# Designing a nanobody against Echinicola cytochrome c

Target, cytochrome c from Echinicola (possibly one domain of it): MIKAALTTVLVFTYLGWGAISLPPQDDLKASIKRGEEVYKDFCITCHMPDGKGVEGTFPPLAGADFLLEKRKESIHAIKYGLSGKISVNGQTYNNTMTNLRLYDDEVADVMNYILNTWGNKSTKKVTEKEVKNIEEGKPTAK

Starting nanobody, numbered sequentially along the chain like the target: QVQLQESGGGLVQAGGSLRLSCAASGNISSFDPMGWYRQAPGKEREFVAAISSSGRTKYADSVKGRFTISRDNAKNTVYLQMNSLKPEDTAVYYCASLNLLYWGQGTQVTVSS

A model of the two together, with the target as the first chain:
């Protein structure tokens, strides 16, 4: 109907669009799709289309232990930038990721994209509220 | 090899306007996003504005509403329109890719009161 064929033909053809109080069933999928556009606009030239980055220069996101194990630090890096040494999958990186002033919803959307692309999988959706609660703190990874 | 060349800097009185240009010798769509940074004497370089190939823009809070970034992909050029200039906008302005691999030489902007 608007979108989905529903349970019964008669009920759905009349109520299919009006009976739904818009569940966020596609909310994560919609976030991932918006996040892909943020990635293409702000991230892809460093982290590459395949999320593998550039060895020794820009860390990977695909299969990256930092991303998958350090959720708050990953959100913080996107939201505020990151400089200093970090280790990703056993390799040291010491470049600067600049603060691009993404809005909190853009940070959430791109996090959901990178957490669910290239074989990465995350069942815990990143929300705008979670991103808002990450404050500019003192030192992140060095 | 990509080269970035800024132009349009100069001396202007407070309240005035300048338009900076950044011409690239290569295809700037390969270096998204492109943007402007500035460095005042004795200060760290700071972000000013960025624009992606799709036209999405970002601005530092200190310039929002006064500066406008734009791009012309056919001319491989990025622009920064600076209005309502203040003495604190005085700096060397650099065109750069945001992965920081490519920088221009910088153009001086001086705003006198």

All binding outcomes here are predictions drawn from computed models of the complex, and nothing is measured.

## The three CDR loops

The first mutant has histidine in place of the binder's Asp32, and the predicted call on binding is unfavorable. Asp32, in CDR1, only grazes target Asp41 and Thr45, and the mutant cannot be placed reliably on the target. Such faint contacts do not explain the decline, and the parent sequence stays.

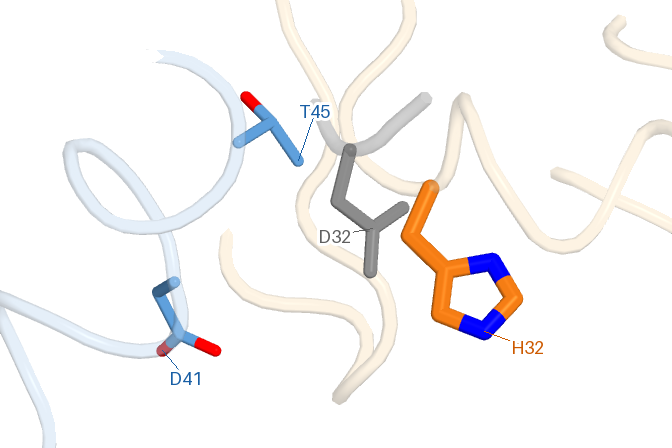
Histidine in place of Asp32, laid onto the parent's pose near target Asp41 and Thr45, with the old side chain gray, the new one orange and target residues blue. Dashes in these pictures mark polar contacts in a single prediction; only those that persist from model to model count as bonds in the text.

With tyrosine in place of Arg56, isoleucine in place of Tyr59 and arginine in place of Asn99, the nanobody looks like a far worse binder in the prediction. No dependable pose emerges. In the parent, CDR2's Arg56 forms salt bridges with target Asp41 and Glu106 and rests against Phe42, while the other two residues contribute little contact. Losing that positive charge is a plausible cause, though it is not tested alone.

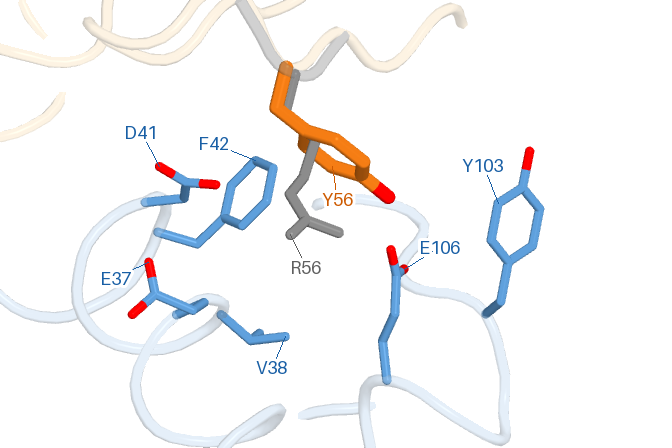
Tyrosine in place of Arg56, overlaid on the parent's pose beside target Asp41, Phe42 and Glu106.

For threonine in place of Ser52, histidine in place of Leu98 and glutamine in place of Asn99, predicted affinity is diminished. Ser52 hydrogen-bonds to target Asp41, whereas the two CDR3 residues only skim the target. The mutant's pose is uncertain; a branched threonine may crowd Asp41, but any of the three could be responsible.

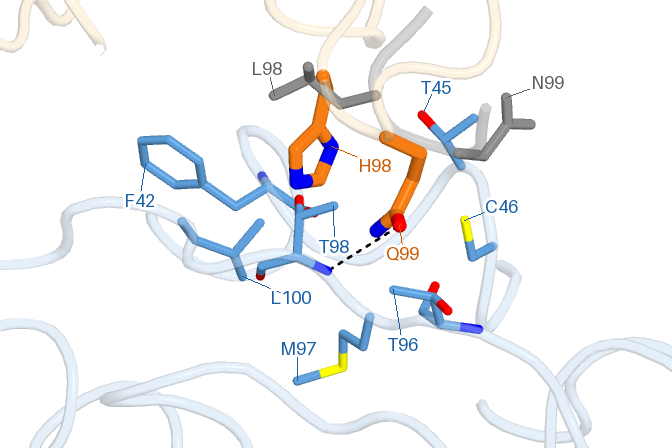
Glutamine in place of Asn99 and histidine in place of Leu98, near target Phe42, Thr45, Thr98 and Leu100.

Given arginine in place of Thr57, arginine in place of Lys58 and glutamine in place of Leu100, the nanobody is predicted to bind better. Lys58 lies against target Phe42, Arg101 and Leu102 and pairs with Glu106. Arg58 keeps that salt bridge, trades Leu102 for Tyr103 and adds a hydrogen bond to the backbone of target Arg101, as suits a guanidinium group with several donors.

Binder positions 57 and 100 previously had no stable contact. Now the Arg57 backbone hydrogen-bonds to target Tyr103 and Gln100 meets target Thr98, while the binder's Leu98 gains Phe42. The credit cannot be divided, and all three substitutions enter the parent sequence.

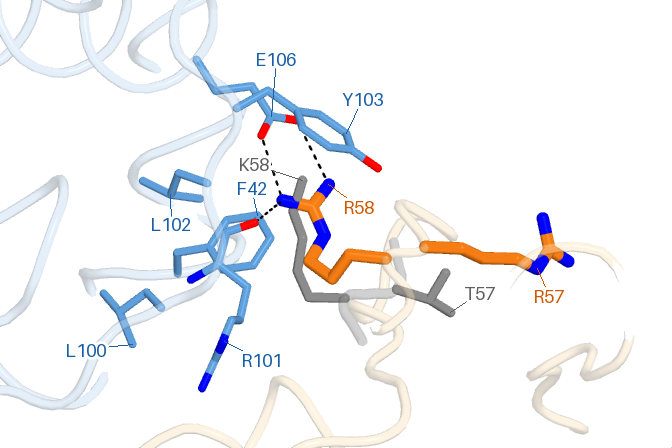
Arginines in place of Lys58 and Thr57, with target Phe42, Arg101, Tyr103 and Glu106.

## Around target Asp41, Phe42 and Thr45

Leucine in place of Ser29, leucine in place of Pro33 and lysine in place of Arg56 bring a predicted decrease in binding. Lys56 keeps the salt bridge to target Asp41 but loses Glu106 and Phe42, suggesting that charge alone cannot replace arginine's reach. Leu33 touches target Phe42 and Leu100 where proline touched Asp41 and Phe42, and position 29 loses its faint contact with Thr45. Several CDR3 contacts also go, so the cause may be shared.

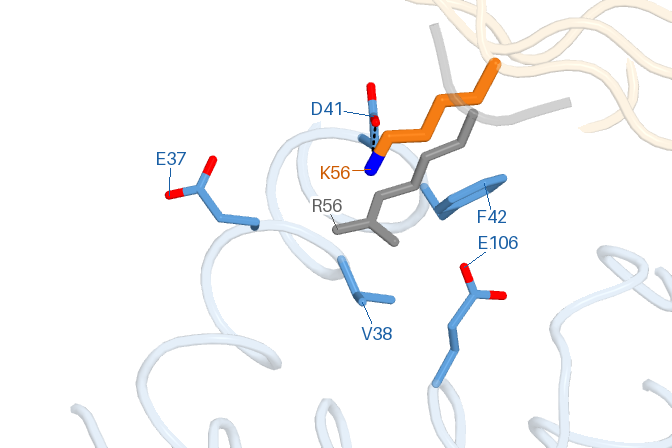
Lysine in place of Arg56, with target Asp41, Phe42 and Glu106.

Computed against the parent, histidine in place of Pro33, asparagine in place of Ser54 and tyrosine in place of Leu98 are strongly negative for binding. The model settles on no pose. Binder Pro33 and Leu98 both lie against target Phe42, where larger, more polar rings may not fit, and Ser54's hydrogen bond to Asp41 is also at stake.

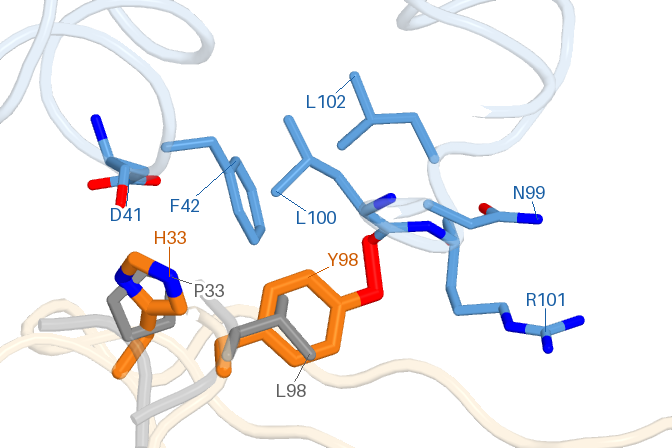
Tyrosine in place of Leu98 and histidine in place of Pro33, near target Asp41, Phe42 and Leu100.

Threonine in place of Asp32 is evaluated alone, and the computed verdict is unfavorable. Thr32 makes no lasting contact, and target Phe42 loses the binder's Pro33 while gaining Ser52. Since histidine also fares worse here, aspartate may help shape CDR1, although its own contacts offer little explanation.

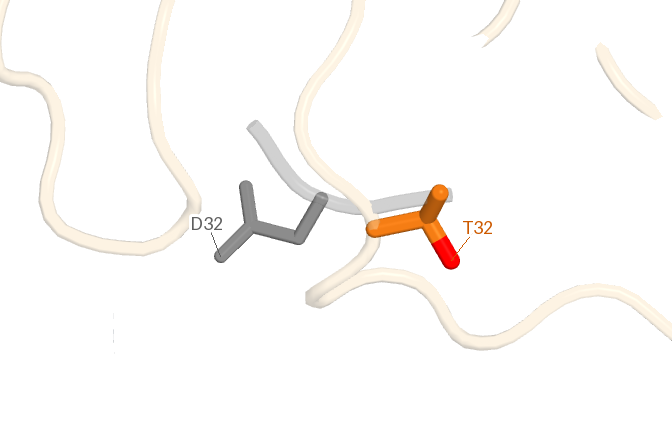
Threonine in place of Asp32, with no target residue near enough to be drawn.

## CDR2 and the target's Arg101–Glu106 stretch

The mutant with tyrosine in place of Ser53, lysine in place of Arg58 and isoleucine in place of Leu98 is predicted to be neither a better nor a worse binder. Lys58 retains the salt bridge to target Glu106 but gives up Phe42 and the bond to the Arg101 backbone. Ile98 keeps its backbone bond to target Thr98 while leaving Phe42 and Leu100, and Tyr53, like serine, just brushes Asp41. New hydrogen bonds from binder Asp32 to Thr45 and from the Ser54 backbone to Asp41 may offset the losses. The parent sequence is kept.

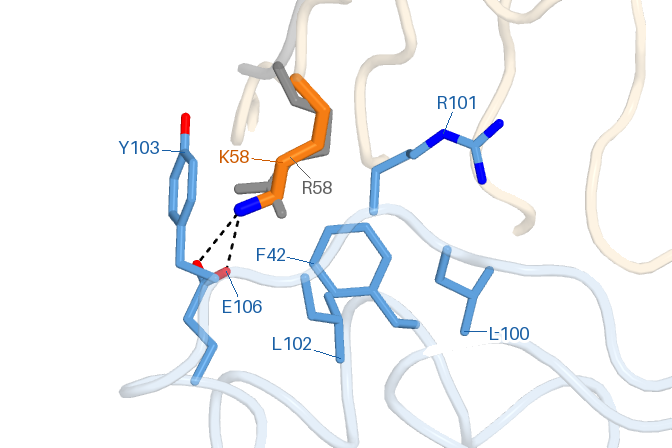
Lysine in place of Arg58, among target Phe42, Arg101, Leu102, Tyr103 and Glu106.

With tryptophan in place of Arg58, modeled affinity falls far below the parent's. No credible pose is found. Tryptophan offers ample surface for target Phe42 and Tyr103, but it is rigid and cannot form the salt bridge with Glu106, so bulk appears to be no substitute for charge.

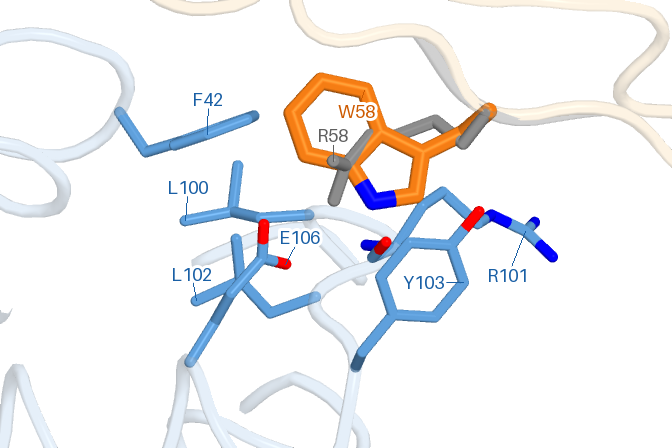
Tryptophan in place of Arg58, set on the parent's pose by target Phe42, Arg101, Tyr103 and Glu106.

If the binder carries glutamate in place of Arg58, it is expected to bind far worse. The pose is again unresolved. Glutamate would face target Glu106 with a like charge and could not donate arginine's hydrogen bond to the Arg101 backbone.

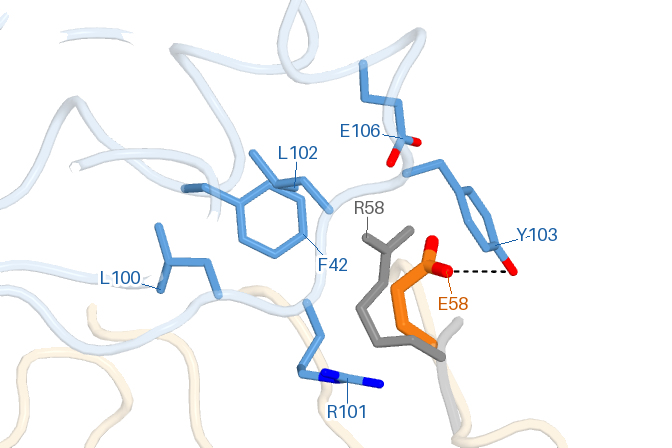
Glutamate in place of Arg58, with target Phe42, Arg101 and Glu106.

For leucine in place of Arg58, isoleucine in place of Leu98 and leucine in place of Gln100, the predicted change in binding is a large decrease. There is no trustworthy pose to inspect. Ile98 has already appeared in a neutral mutant and Leu100 in the starting nanobody, which points to position 58 and its lost pairing with target Glu106.

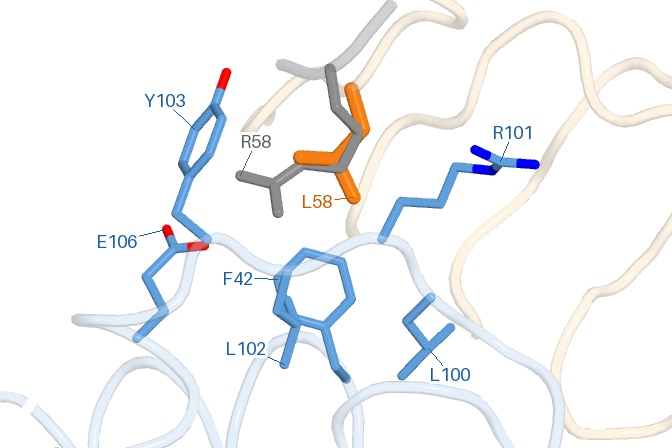
Leucine in place of Arg58, with target Phe42, Arg101, Tyr103 and Glu106.

## The target's Asp41 helix and its neighbors

Compared with the parent, glycine in place of Ser52, asparagine in place of Ser54 and leucine in place of Asn99 compute as negative for binding. Both serine side-chain bonds to target Asp41 disappear, and Gly52 hardly reaches the target. Binder Ser53 and Asn54 make backbone-mediated bonds to Asp41 instead, and Leu99 settles on target Thr45. These gains apparently fail to compensate, perhaps because the binder's Leu98 and Gln100 also lose their side-chain packing.

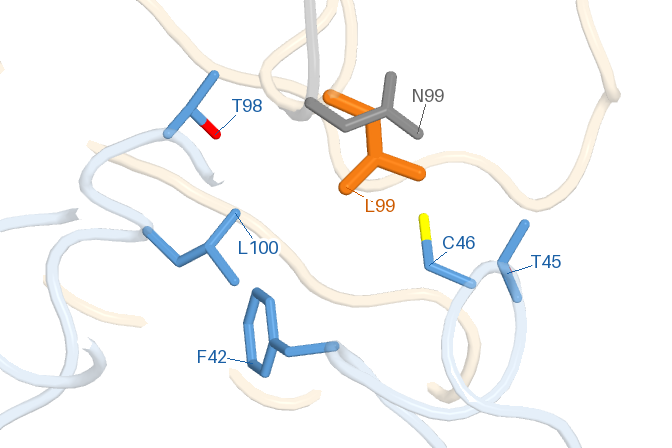
Leucine in place of Asn99, near target Phe42, Thr45 and Cys46.

Assessed by itself, arginine in place of Ser52 receives a strongly unfavorable prediction. The mutant has no convincing pose. A positive charge near target Asp41 might seem attractive, but serine already sits directly against that residue, and there is probably no room for a long side chain.

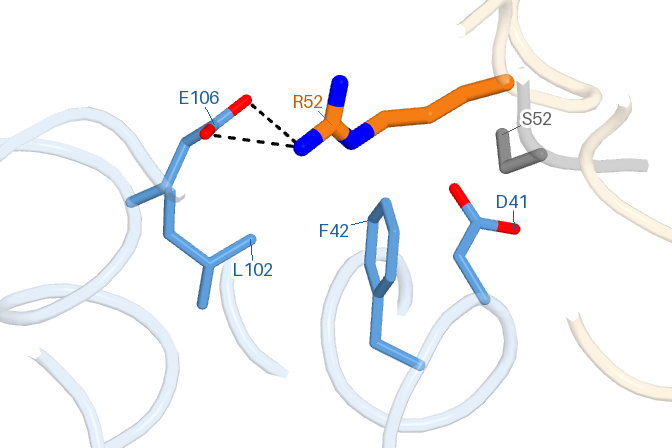
Arginine in place of Ser52, with target Asp41, Phe42, Leu102 and Glu106.

The mutant with glutamate in place of Asp32, leucine in place of Arg58 and isoleucine in place of Gln100 looks like a far weaker binder in the model. Its placement is uncertain. The weak contacts of Asp32 and Gln100's contact with target Thr98 may matter, but the result matches every other mutant lacking a positive charge at binder position 58.

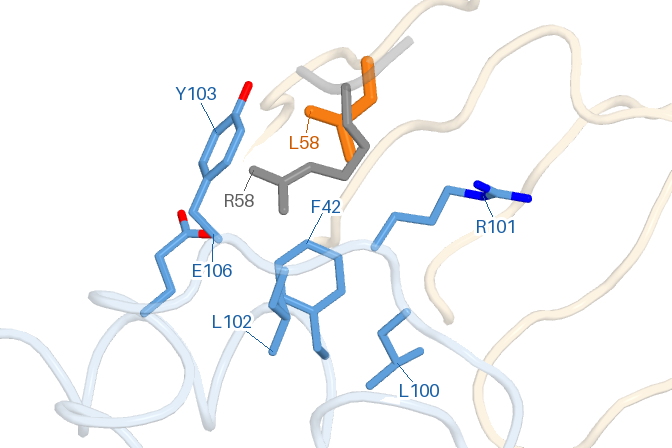
Leucine in place of Arg58, beside target Phe42, Leu102 and Glu106.

With valine in place of Pro33, predicted affinity improves over the parent. Proline touches target Asp41 and Phe42, whereas valine contacts only Phe42, a good partner for a compact hydrophobic group. Binder Ser52 also gains Phe42 and Asn99 hydrogen-bonds to its backbone, while Leu98 leaves Phe42 and Gln100 leaves target Thr98. The benefit may come from this reseating around the aromatic ring. Val33 joins the parent sequence.

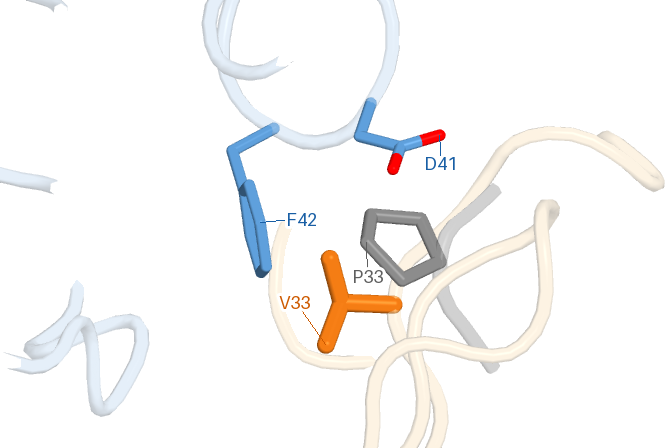
Valine in place of Pro33, with target Asp41 and Phe42.

Giving the binder histidine in place of Ser54 is expected to weaken binding. His54 preserves the hydrogen bond to target Asp41 and adds packing there, but binder Asn99 loses its bond to the Phe42 backbone. The larger ring may shift the nanobody, and Ser54 is retained.

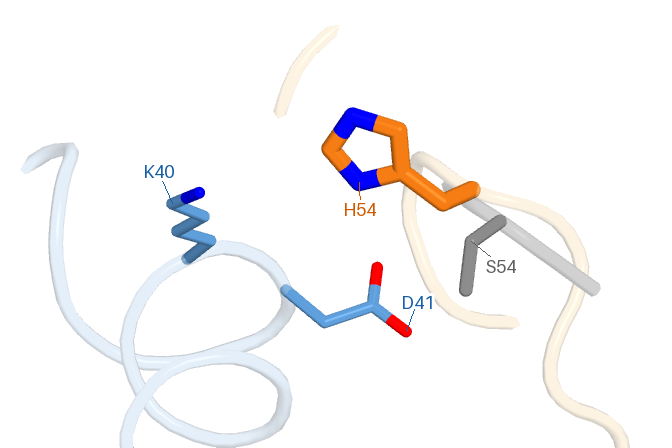
Histidine in place of Ser54, next to target Lys40 and Asp41.

Leucine in place of Met34, alanine in place of Ser52 and alanine in place of Arg57 yield a predicted increase in binding. Ala52 stays against target Asp41 and Phe42 without serine's hydrogen bond, so small size seems to matter more than the hydroxyl. Position 57 only grazes target Tyr103 before and after, and position 34 has no stable contact either way. The binder's Tyr59 gains a backbone hydrogen bond to Tyr103, while Asn99 loses its bond to Phe42. No substitution is isolated, and all three are carried forward.

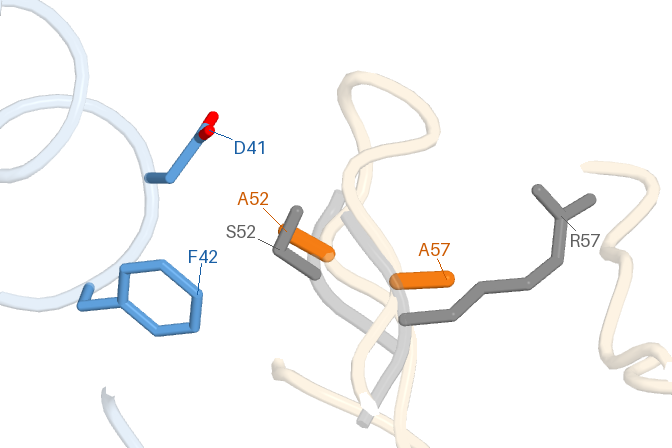
Alanines in place of Ser52 and Arg57, with target Asp41 and Phe42.

## The whole interface

This last mutant is the best design overall, with a confidently modeled interface and far better predicted binding than the starting nanobody.

Final sequence: QVQLQESGGGLVQAGGSLRLSCAASGNISSFDVLGWYRQAPGKEREFVAAIASSGRARYADSVKGRFTISRDNAKNTVYLQMNSLKPEDTAVYYCASLNQLYWGQGTQVTVSS

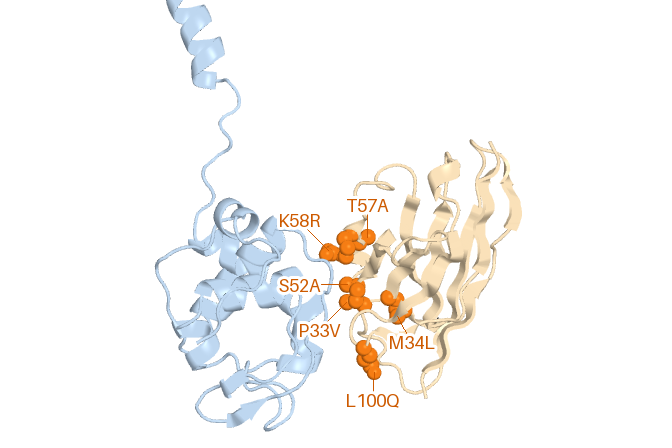
The final complex, with the target pale blue, the binder pale orange and side chains that differ from the start as orange spheres.

The predictions favor a binder that surrounds target Phe42 and meets the nearby acids with positive charge. CDR2 carries most of this: Arg56 bridges target Asp41 and Glu106, and Arg58 pairs with Glu106 and bonds to the Arg101 backbone, with both lying against Phe42. Lysine appears tolerable at 58 and less suitable at 56.

Small side chains are favored close to the target helix: valine at binder position 33, alanine or serine at 52, and serine at 54 to hydrogen-bond with Asp41. At the edges, binder Phe47 rests on target Arg101, the Tyr59 backbone bonds to Tyr103, and the binder's Leu98 and Leu101 engage the loop around target Thr98.

The predictions argue against uncharged or acidic residues at binder position 58, bulky ones at 52 and 54, and replacing Asp32, despite how little it touches the target.